# Substitutions in a nanobody directed at a VRR-NUC domain protein

The starting design is a nanobody that lies across helices and a strand of a VRR-NUC domain-containing protein from *Phascolarctobacterium faecium*. All structures and effects on binding described here are computed, not measured.

Target sequence: MERTEKDVERYLCKRVKELGGKAYKFVSPGNAGVPDRVIIIPVQTDLGIGLTYFAEVKKPGELPRPLQKVVMRQMAHKGANVFTVATYEDVDDACEDMKKDRRDIEVAVRYAEKRGVL

Starting nanobody: QVQLVESGGGLVQPGGSLRLSCAASGSTFSDNDYGWYRQAPGKQRELVAHIDDEGYTDYADSVKGRFTISRDNAKNTVYLQMNSLKPEDTAVYYCNEAKWKKGKGGGYRYVRGLSWGQGTQVTVSS

Backbone model:
Amino acid sequence: MERTEKDVERYLCKRVKELGGKAYKFVSPGNAGVPDRVIIIPVQTDLGIGLTYFAEVKKPGELPRPLQKVVMRQMAHKGANVFTVATYEDVDDACEDMKKDRRDIEVAVRYAEKRGVL
Amino acid sequence: QVQLVESGGGLVQPGGSLRLSCAASGSTFSDNDYGWYRQAPGKQRELVAHIDDEGYTDYADSVKGRFTISRDNAKNTVYLQMNSLKPEDTAVYYCNEAKWKKGKGGGYRYVRGLSWGQGTQVTVSS
């Protein structure tokens, strides 16, 4: 099963849309090394919050290039969720992680409301 | 967690020097990135220095030229040499690890360590 990076990127965009989110092309002029896509996933709470991810499409087993590693590390230190995907399986796994993250936040909000913190 | 232990803090006069150590337990030290962070009272925790698994370093502007991060893979230890210390360097200093974690499908995620140690206090006062 040979998939191009373009095929994997299209699949990512499709699966994110199925979650109710959207994957936008991300460009930051003057900042080479940023990931190709920013992903927004809505979270169903009364707080009006969402989850943001940054994704790079790579060949299987390929780490980001040196400059890109630095940039993505810096983004992660500021709280961004950063990852690479190389296969349809990676995309499916990432989407399962995003669904779990969404559920975890929704549970945490309900717990905080029961404790009267929110 | 007991996995990362910071030491070497203390009270020092302005212009002085300290060397912080971060001892890591575990067999994967050489695969990890490490960062030194600091948190002053009433302020957010900030990254001051970072060293990756290949030895590439990066520094906050406020400490460039004064602080040096290094690692000794044989001793599983990360160091922060702090020279020309100023009162604004007063903070609790923490180390943390991070790495590119391989997923089942061959992609990678950059993951910061979930554990923060107790830190080591640095106080710069005349």
């Amino acid at each position: 099963m040979e998939r191009t990076e373009k095929d994997v990127e299209r699949y990512l965009c499709k699966r994110v849309k199925e979650l109710g989110g959207k994957a936008y092309k991300f460009v930051s002029p003057g900042n080479a090394g940023v990931p190709d896509r920013v992903i927004i996933i809505p979270v169903q709470t009364d707080l009006g919050i969402g989850l943001t991810y940054f994704a790079e499409v790579k060949k299987p087993g390929e780490l980001p290039r040196p400059l890109q590693k630095v940039v993505m590390r810096q983004m992660a230190h500021k709280g961004a969720n950063v990852f690479t995907v190389a296969t349809y399986e990676d995309v499916d796994d990432a989407c399962e992680d995003m669904k779990k993250d969404r559920r975890d936040i929704e549970v945490a909000v309900r717990y905080a409301e029961k404790r009267g913190v929110l | 967690q007991v996995q990362l232990v910071e030491s070497g803090g203390g009270l020092v006069q302005p212009g002085g020097s300290l060397r912080l150590s971060c001892a890591a337990s575990g067999s994967t030290f050489s695969d990890n990135d490490y960062g030194w962070y600091r948190q002053a009272p009433g302020k957010q925790r900030e990254l001051v220095a970072h060293i990756d698994d290949e030895g590439y370093t990066d520094y906050a502007d406020s400490v460039k030229g004064r602080f040096t991060i290094s690692r000794d893979n044989a001793k599983n230890t990360v160091y922060l040499q702090m020279n020309s210390l100023k009162p604004e360097d007063t903070a609790v200093y923490y180390c943390n690890e991070a790495k590119w974690k391989k997923g089942k499908g061959g992609g990678y995620r950059y993951v910061r360590g979930l554990s923060w140690g107790q830190g080591t206090q640095v106080t710069v006062s005349s």

Numbering is sequential along each chain, and residues belong to the nanobody unless assigned to the target. CDR2 and the framework meet target helix residues Lys69, Arg73, Gln74 and His77. In CDR3, the backbone of Gly105 to Gly107 hydrogen-bonds to target Asp90, Tyr108 pairs with target strand residue Thr84, and Arg109 forms a salt bridge with target Asp97. Each step modifies the best design so far, called the reference.

## Asp33 to Gly

Changing Asp33 to Gly ranks worse. This CDR1 aspartate only grazes target Arg73, yet without it the nanobody cannot be placed reliably. Lost charge attraction or added flexibility may be responsible.

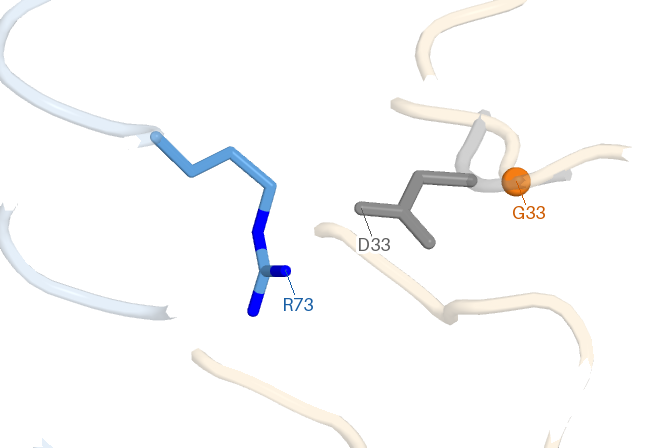
Asp33 to Gly beside target Arg73, with the old side chain gray, the new residue orange and the target blue. In every panel, a dashed line is a polar contact in that particular model; the text follows the consensus of the predictions, so the two can differ.

## Tyr110 to His and Arg112 to Phe

This CDR3 pair is disfavored by the calculation. In the reference, Tyr110 rests against target Arg73 and Ala76, while Arg112 brushes target Ala76 and His77. The variant's pose is uncertain, so poorer packing by the smaller histidine is only a conjecture.

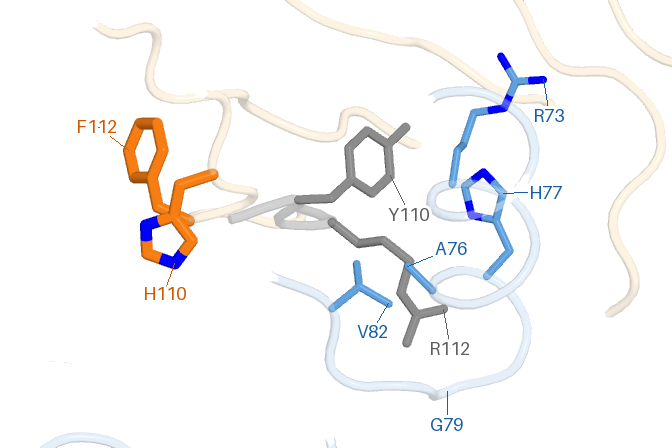
Tyr110 to His and Arg112 to Phe, overlaid on the reference pose near target Arg73, Ala76 and His77.

## Gly107 to His and Tyr110 to Ser

These substitutions rank far worse, and no dependable pose emerges. Histidine may distort the glycine-rich turn at target Asp90, while serine lacks the ring that covers target Arg73 and Ala76.

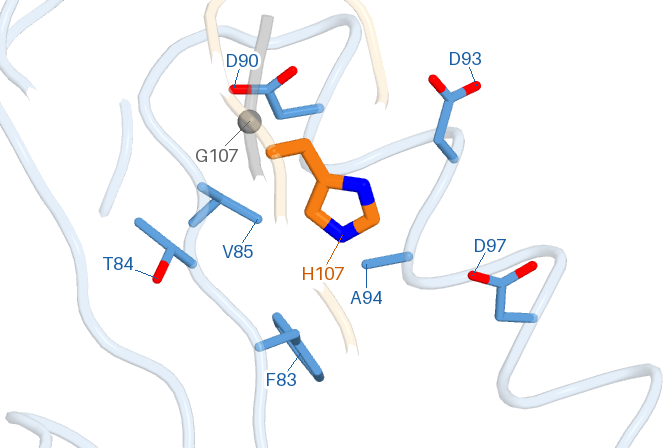
Gly107 to His near target Phe83, Thr84 and Asp90.

## Gly103 to Tyr and Tyr108 to Leu

Together, these substitutions are expected to enhance affinity greatly, and both enter the reference. Gly103 has no steady partner, whereas Tyr103 lies against target Phe83, Asp90, Asp93, Ala94 and Asp97, hydrogen-bonding to the last. Leu108 keeps the bonds to target Thr84 but packs against target Pro64 instead of residues 61 to 63.

Nearby, Lys101 and Lys104 gain salt bridges to target Asp97 and Asp93, respectively, although Trp100 loses some packing. Filling the surface between strand and helix plausibly helps, but neither substitution is tested alone.

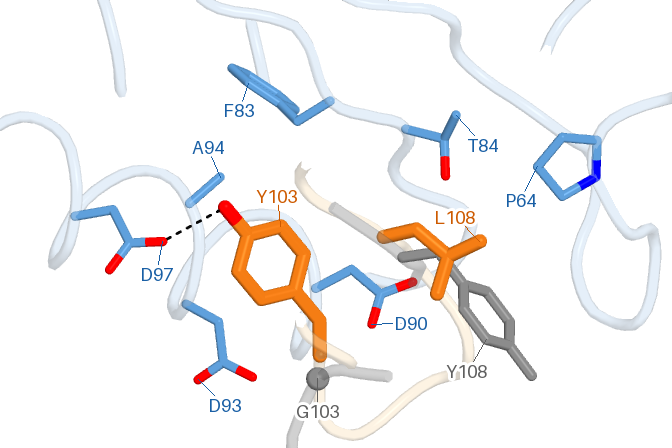
Gly103 to Tyr and Tyr108 to Leu with target Pro64, Phe83, Thr84 and Asp97.

## Tyr110 to Asn and Arg112 to Ser

The calculation strongly disfavors this step. Asn110 retains backbone pairing with target Val82 and adds hydrogen bonds, but leaves target Arg73. Ser112 gives up the arginine's contacts with target Ala76 and His77. Small polar groups apparently cannot replace broad packing on this helix.

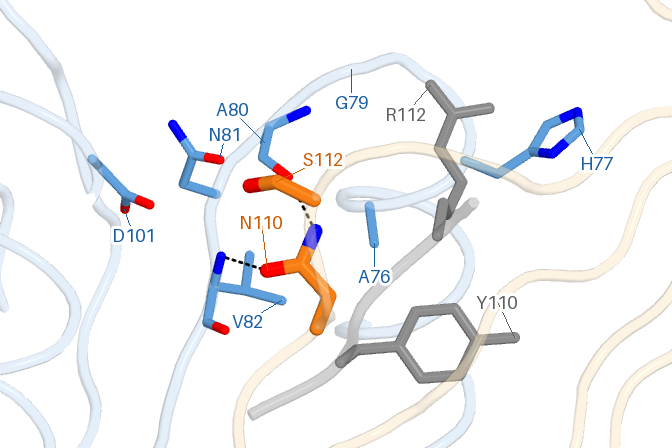
Tyr110 to Asn and Arg112 to Ser near target Ala76, His77 and Val82.

## Asp52 to Glu and Arg112 to Glu

The two glutamates leave the ranking about level and are not retained. In CDR2, Glu52 preserves the salt bridge to target Arg73. Glu112 loses target Ala76 but packs against and hydrogen-bonds to target His77, suggesting that positive charge is dispensable here.

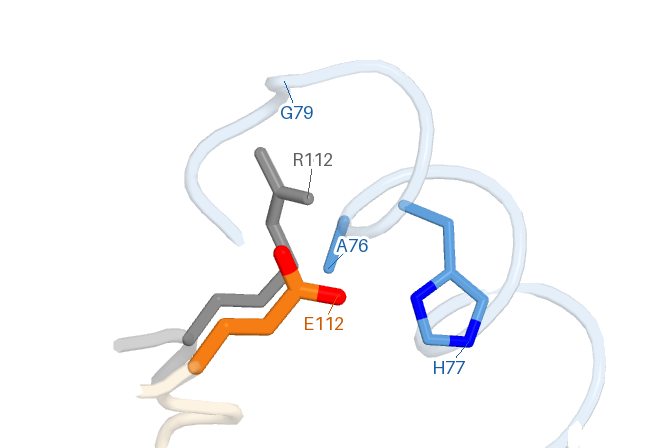
Arg112 to Glu beside target Ala76 and His77.

## Asp52 to Glu and Tyr103 to Pro

This combination ranks far worse and yields no trustworthy pose. Because Glu52 is tolerated in the preceding pair, proline is the likelier cause: it removes the ring lying against target Phe83 and Asp97 and constrains the backbone.

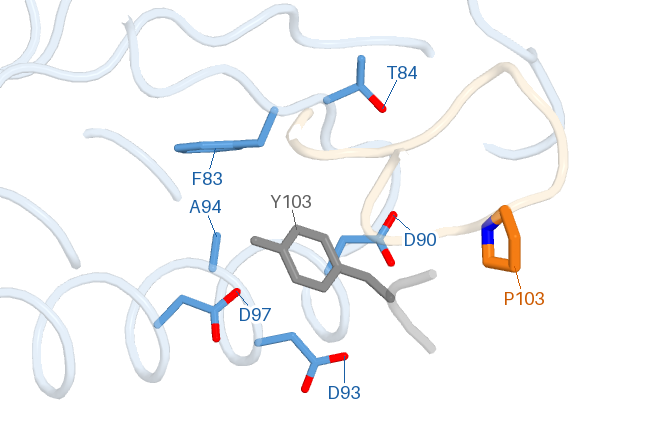
Tyr103 to Pro, overlaid on the reference pose near target Phe83 and Asp97.

## Asp33 to Gly and Leu108 to Thr

These changes are expected to reduce affinity. Gly33 forfeits the salt bridge that Asp33 now makes with target Arg73. Thr108 adds a hydrogen bond to target Thr84 but loses nonpolar contact with target Pro64. Either loss could matter.

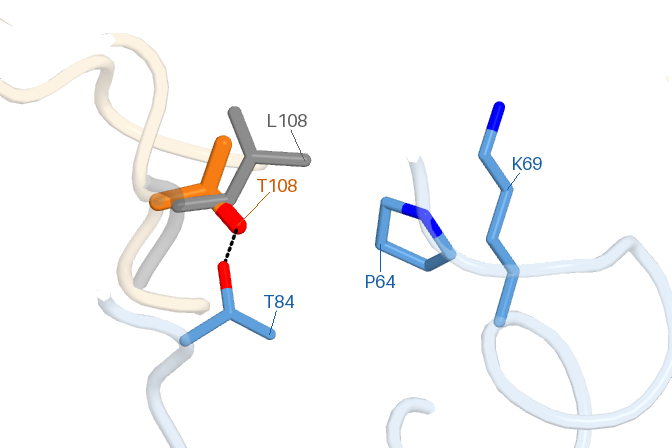
Leu108 to Thr with target Pro64 and Thr84.

## Asp58 to Glu and Arg112 to Ile

This pair ranks better and is carried forward. Asp58 in CDR2 scarcely reaches target Gln74, whereas the longer glutamate hydrogen-bonds to it and forms a salt bridge with target Arg73. Ile112 loses a hydrogen bond but still covers target Ala76 and His77. Longer reach and nonpolar packing may both contribute.

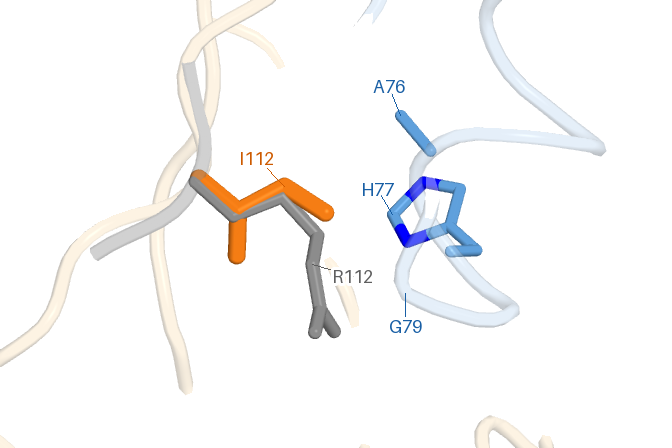
Arg112 to Ile beside target Ala76 and His77.

## Lys101 to Arg and Gly107 to Glu

The variant is strongly disfavored. Arg101 keeps the salt bridge to target Asp97, but Glu107 loses the backbone bond to target Asp90, and Tyr103 slips off target Phe83 and Asp90. A carboxylate beside this acidic helix probably displaces the loop, despite a new salt bridge from Lys104 to target Glu89.

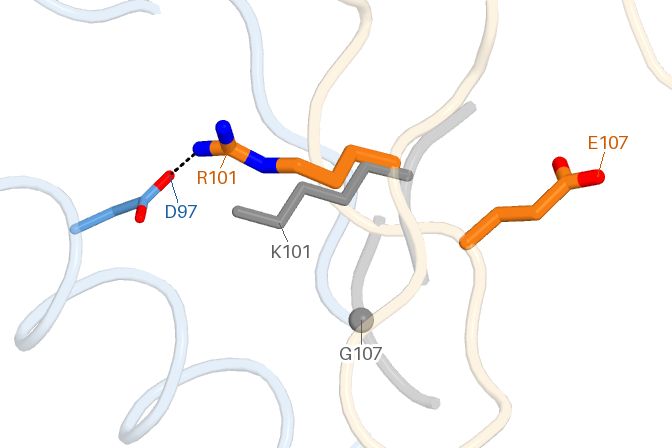
Lys101 to Arg and Gly107 to Glu with target Asp97, the reference overlaid on the new pose.

## Tyr103 to Phe and Tyr110 to Asp

Replacing both tyrosines is expected to reduce affinity sharply, and the pose becomes uncertain. Phe103 lacks the hydroxyl for bonding to target Asp97, while Asp110 lacks the ring that meets target Arg73 and Ala76. Their effects cannot be separated.

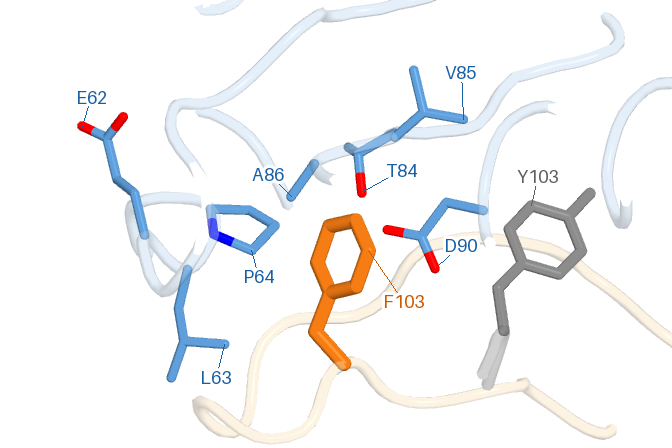
Tyr103 to Phe, overlaid on the reference pose near target Pro64, Thr84 and Asp90.

## Asp33 to Ser

Serine at position 33 ranks worse. A marginal contact with target Arg73 disappears, while Tyr110 gains contacts with target His77. These changes explain little, though the result fits a preference for negative charge here.

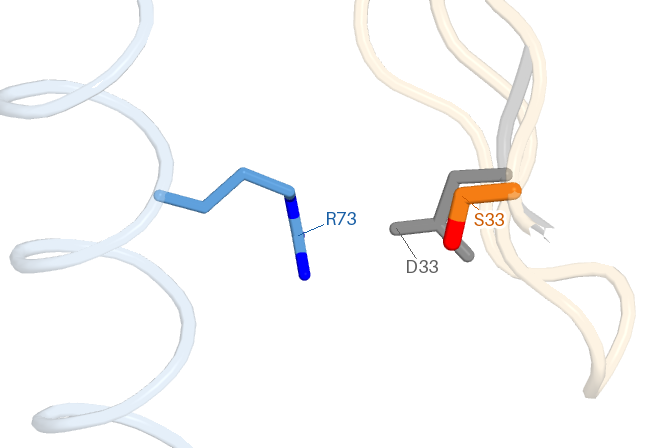
Asp33 to Ser near target Arg73.

## Asp33 to Arg and Gly107 to Asp

This step ranks far worse, with no reliable placement. Each substitution may bring like charges together, Arg33 near target Arg73 and Asp107 near target Asp90.

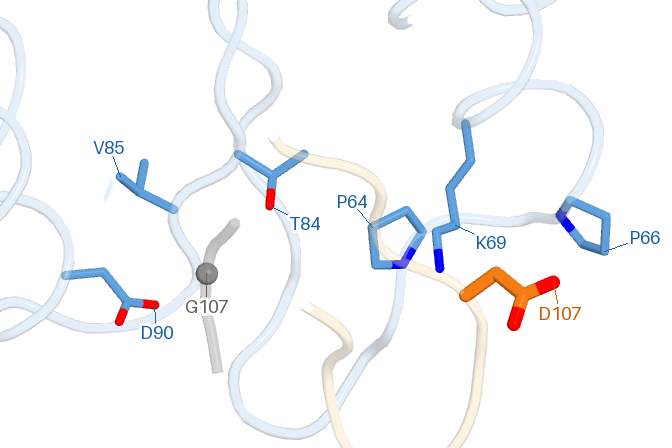
Gly107 to Asp, overlaid on the reference pose near target Pro64, Thr84 and Asp90.

## Asp52 to Ala

Changing Asp52 to Ala is favored by the calculation and gives the new reference. Positions 52 and 58 both lose their salt bridges to target Arg73, but Asp33 and Glu54 each gain one. Thinning a crowded acidic cluster may let the arginine find better-placed partners.

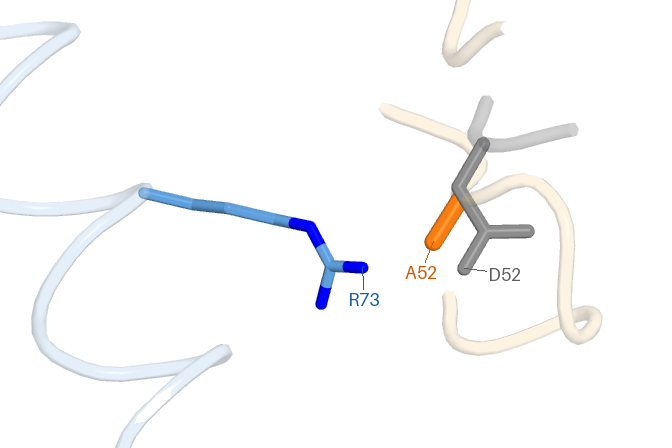
Asp52 to Ala beside target Arg73.

## Tyr56 to Arg and Arg109 to Gly

These substitutions are expected to reduce affinity greatly. Arg56 in CDR2 still touches target Val70 but puts positive charge near target Arg73. Gly109 surrenders packing on target Phe83, a hydrogen bond to target Asn81 and salt bridges to target Asp97 and Asp101. Both changes plausibly erode charge complementarity.

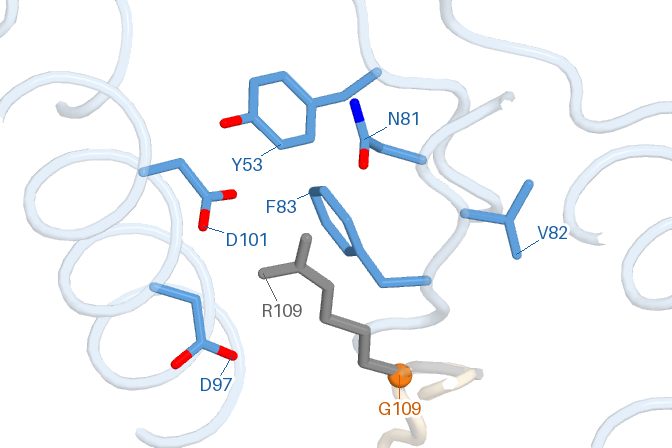
Arg109 to Gly with target Asn81, Phe83, Asp97 and Asp101.

## The final design and the target's preferences

The best design combines Asp52 to Ala, Asp58 to Glu, Gly103 to Tyr, Tyr108 to Leu and Arg112 to Ile. It ranks far better than the start, and its interface is predicted with confidence.

Final sequence: QVQLVESGGGLVQPGGSLRLSCAASGSTFSDNDYGWYRQAPGKQRELVAHIADEGYTEYADSVKGRFTISRDNAKNTVYLQMNSLKPEDTAVYYCNEAKWKKYKGGGLRYVIGLSWGQGTQVTVSS

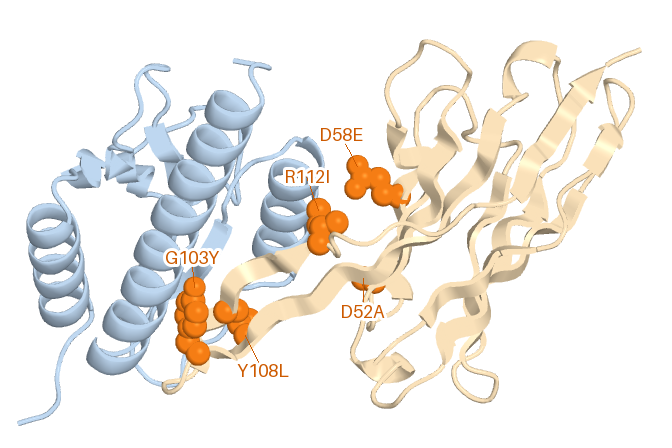
The final complex, with the target pale blue, the nanobody pale orange and substituted side chains as orange spheres.

Along the target's acidic helix, the predictions favor tyrosine at binder position 103, positive charges at 101, 104 and 109, and a glycine turn whose backbone meets target Asp90. Leu108 and Tyr110 combine side-chain packing with backbone pairing to the target strand. Around target Arg73, they favor acids at binder positions 33, 53 and 54 with a small neutral residue at 52, while Glu58 reaches target Gln74 and Ile112 covers target Ala76 and His77.

The predictions disfavor removing Asp33, as well as variants that replace Gly107, Arg109 or the tyrosines at 103 and 110, or that add positive charge near target Arg73. Only positions 33 and 52 are tested singly, so the other preferences rest on paired substitutions and modelled contacts.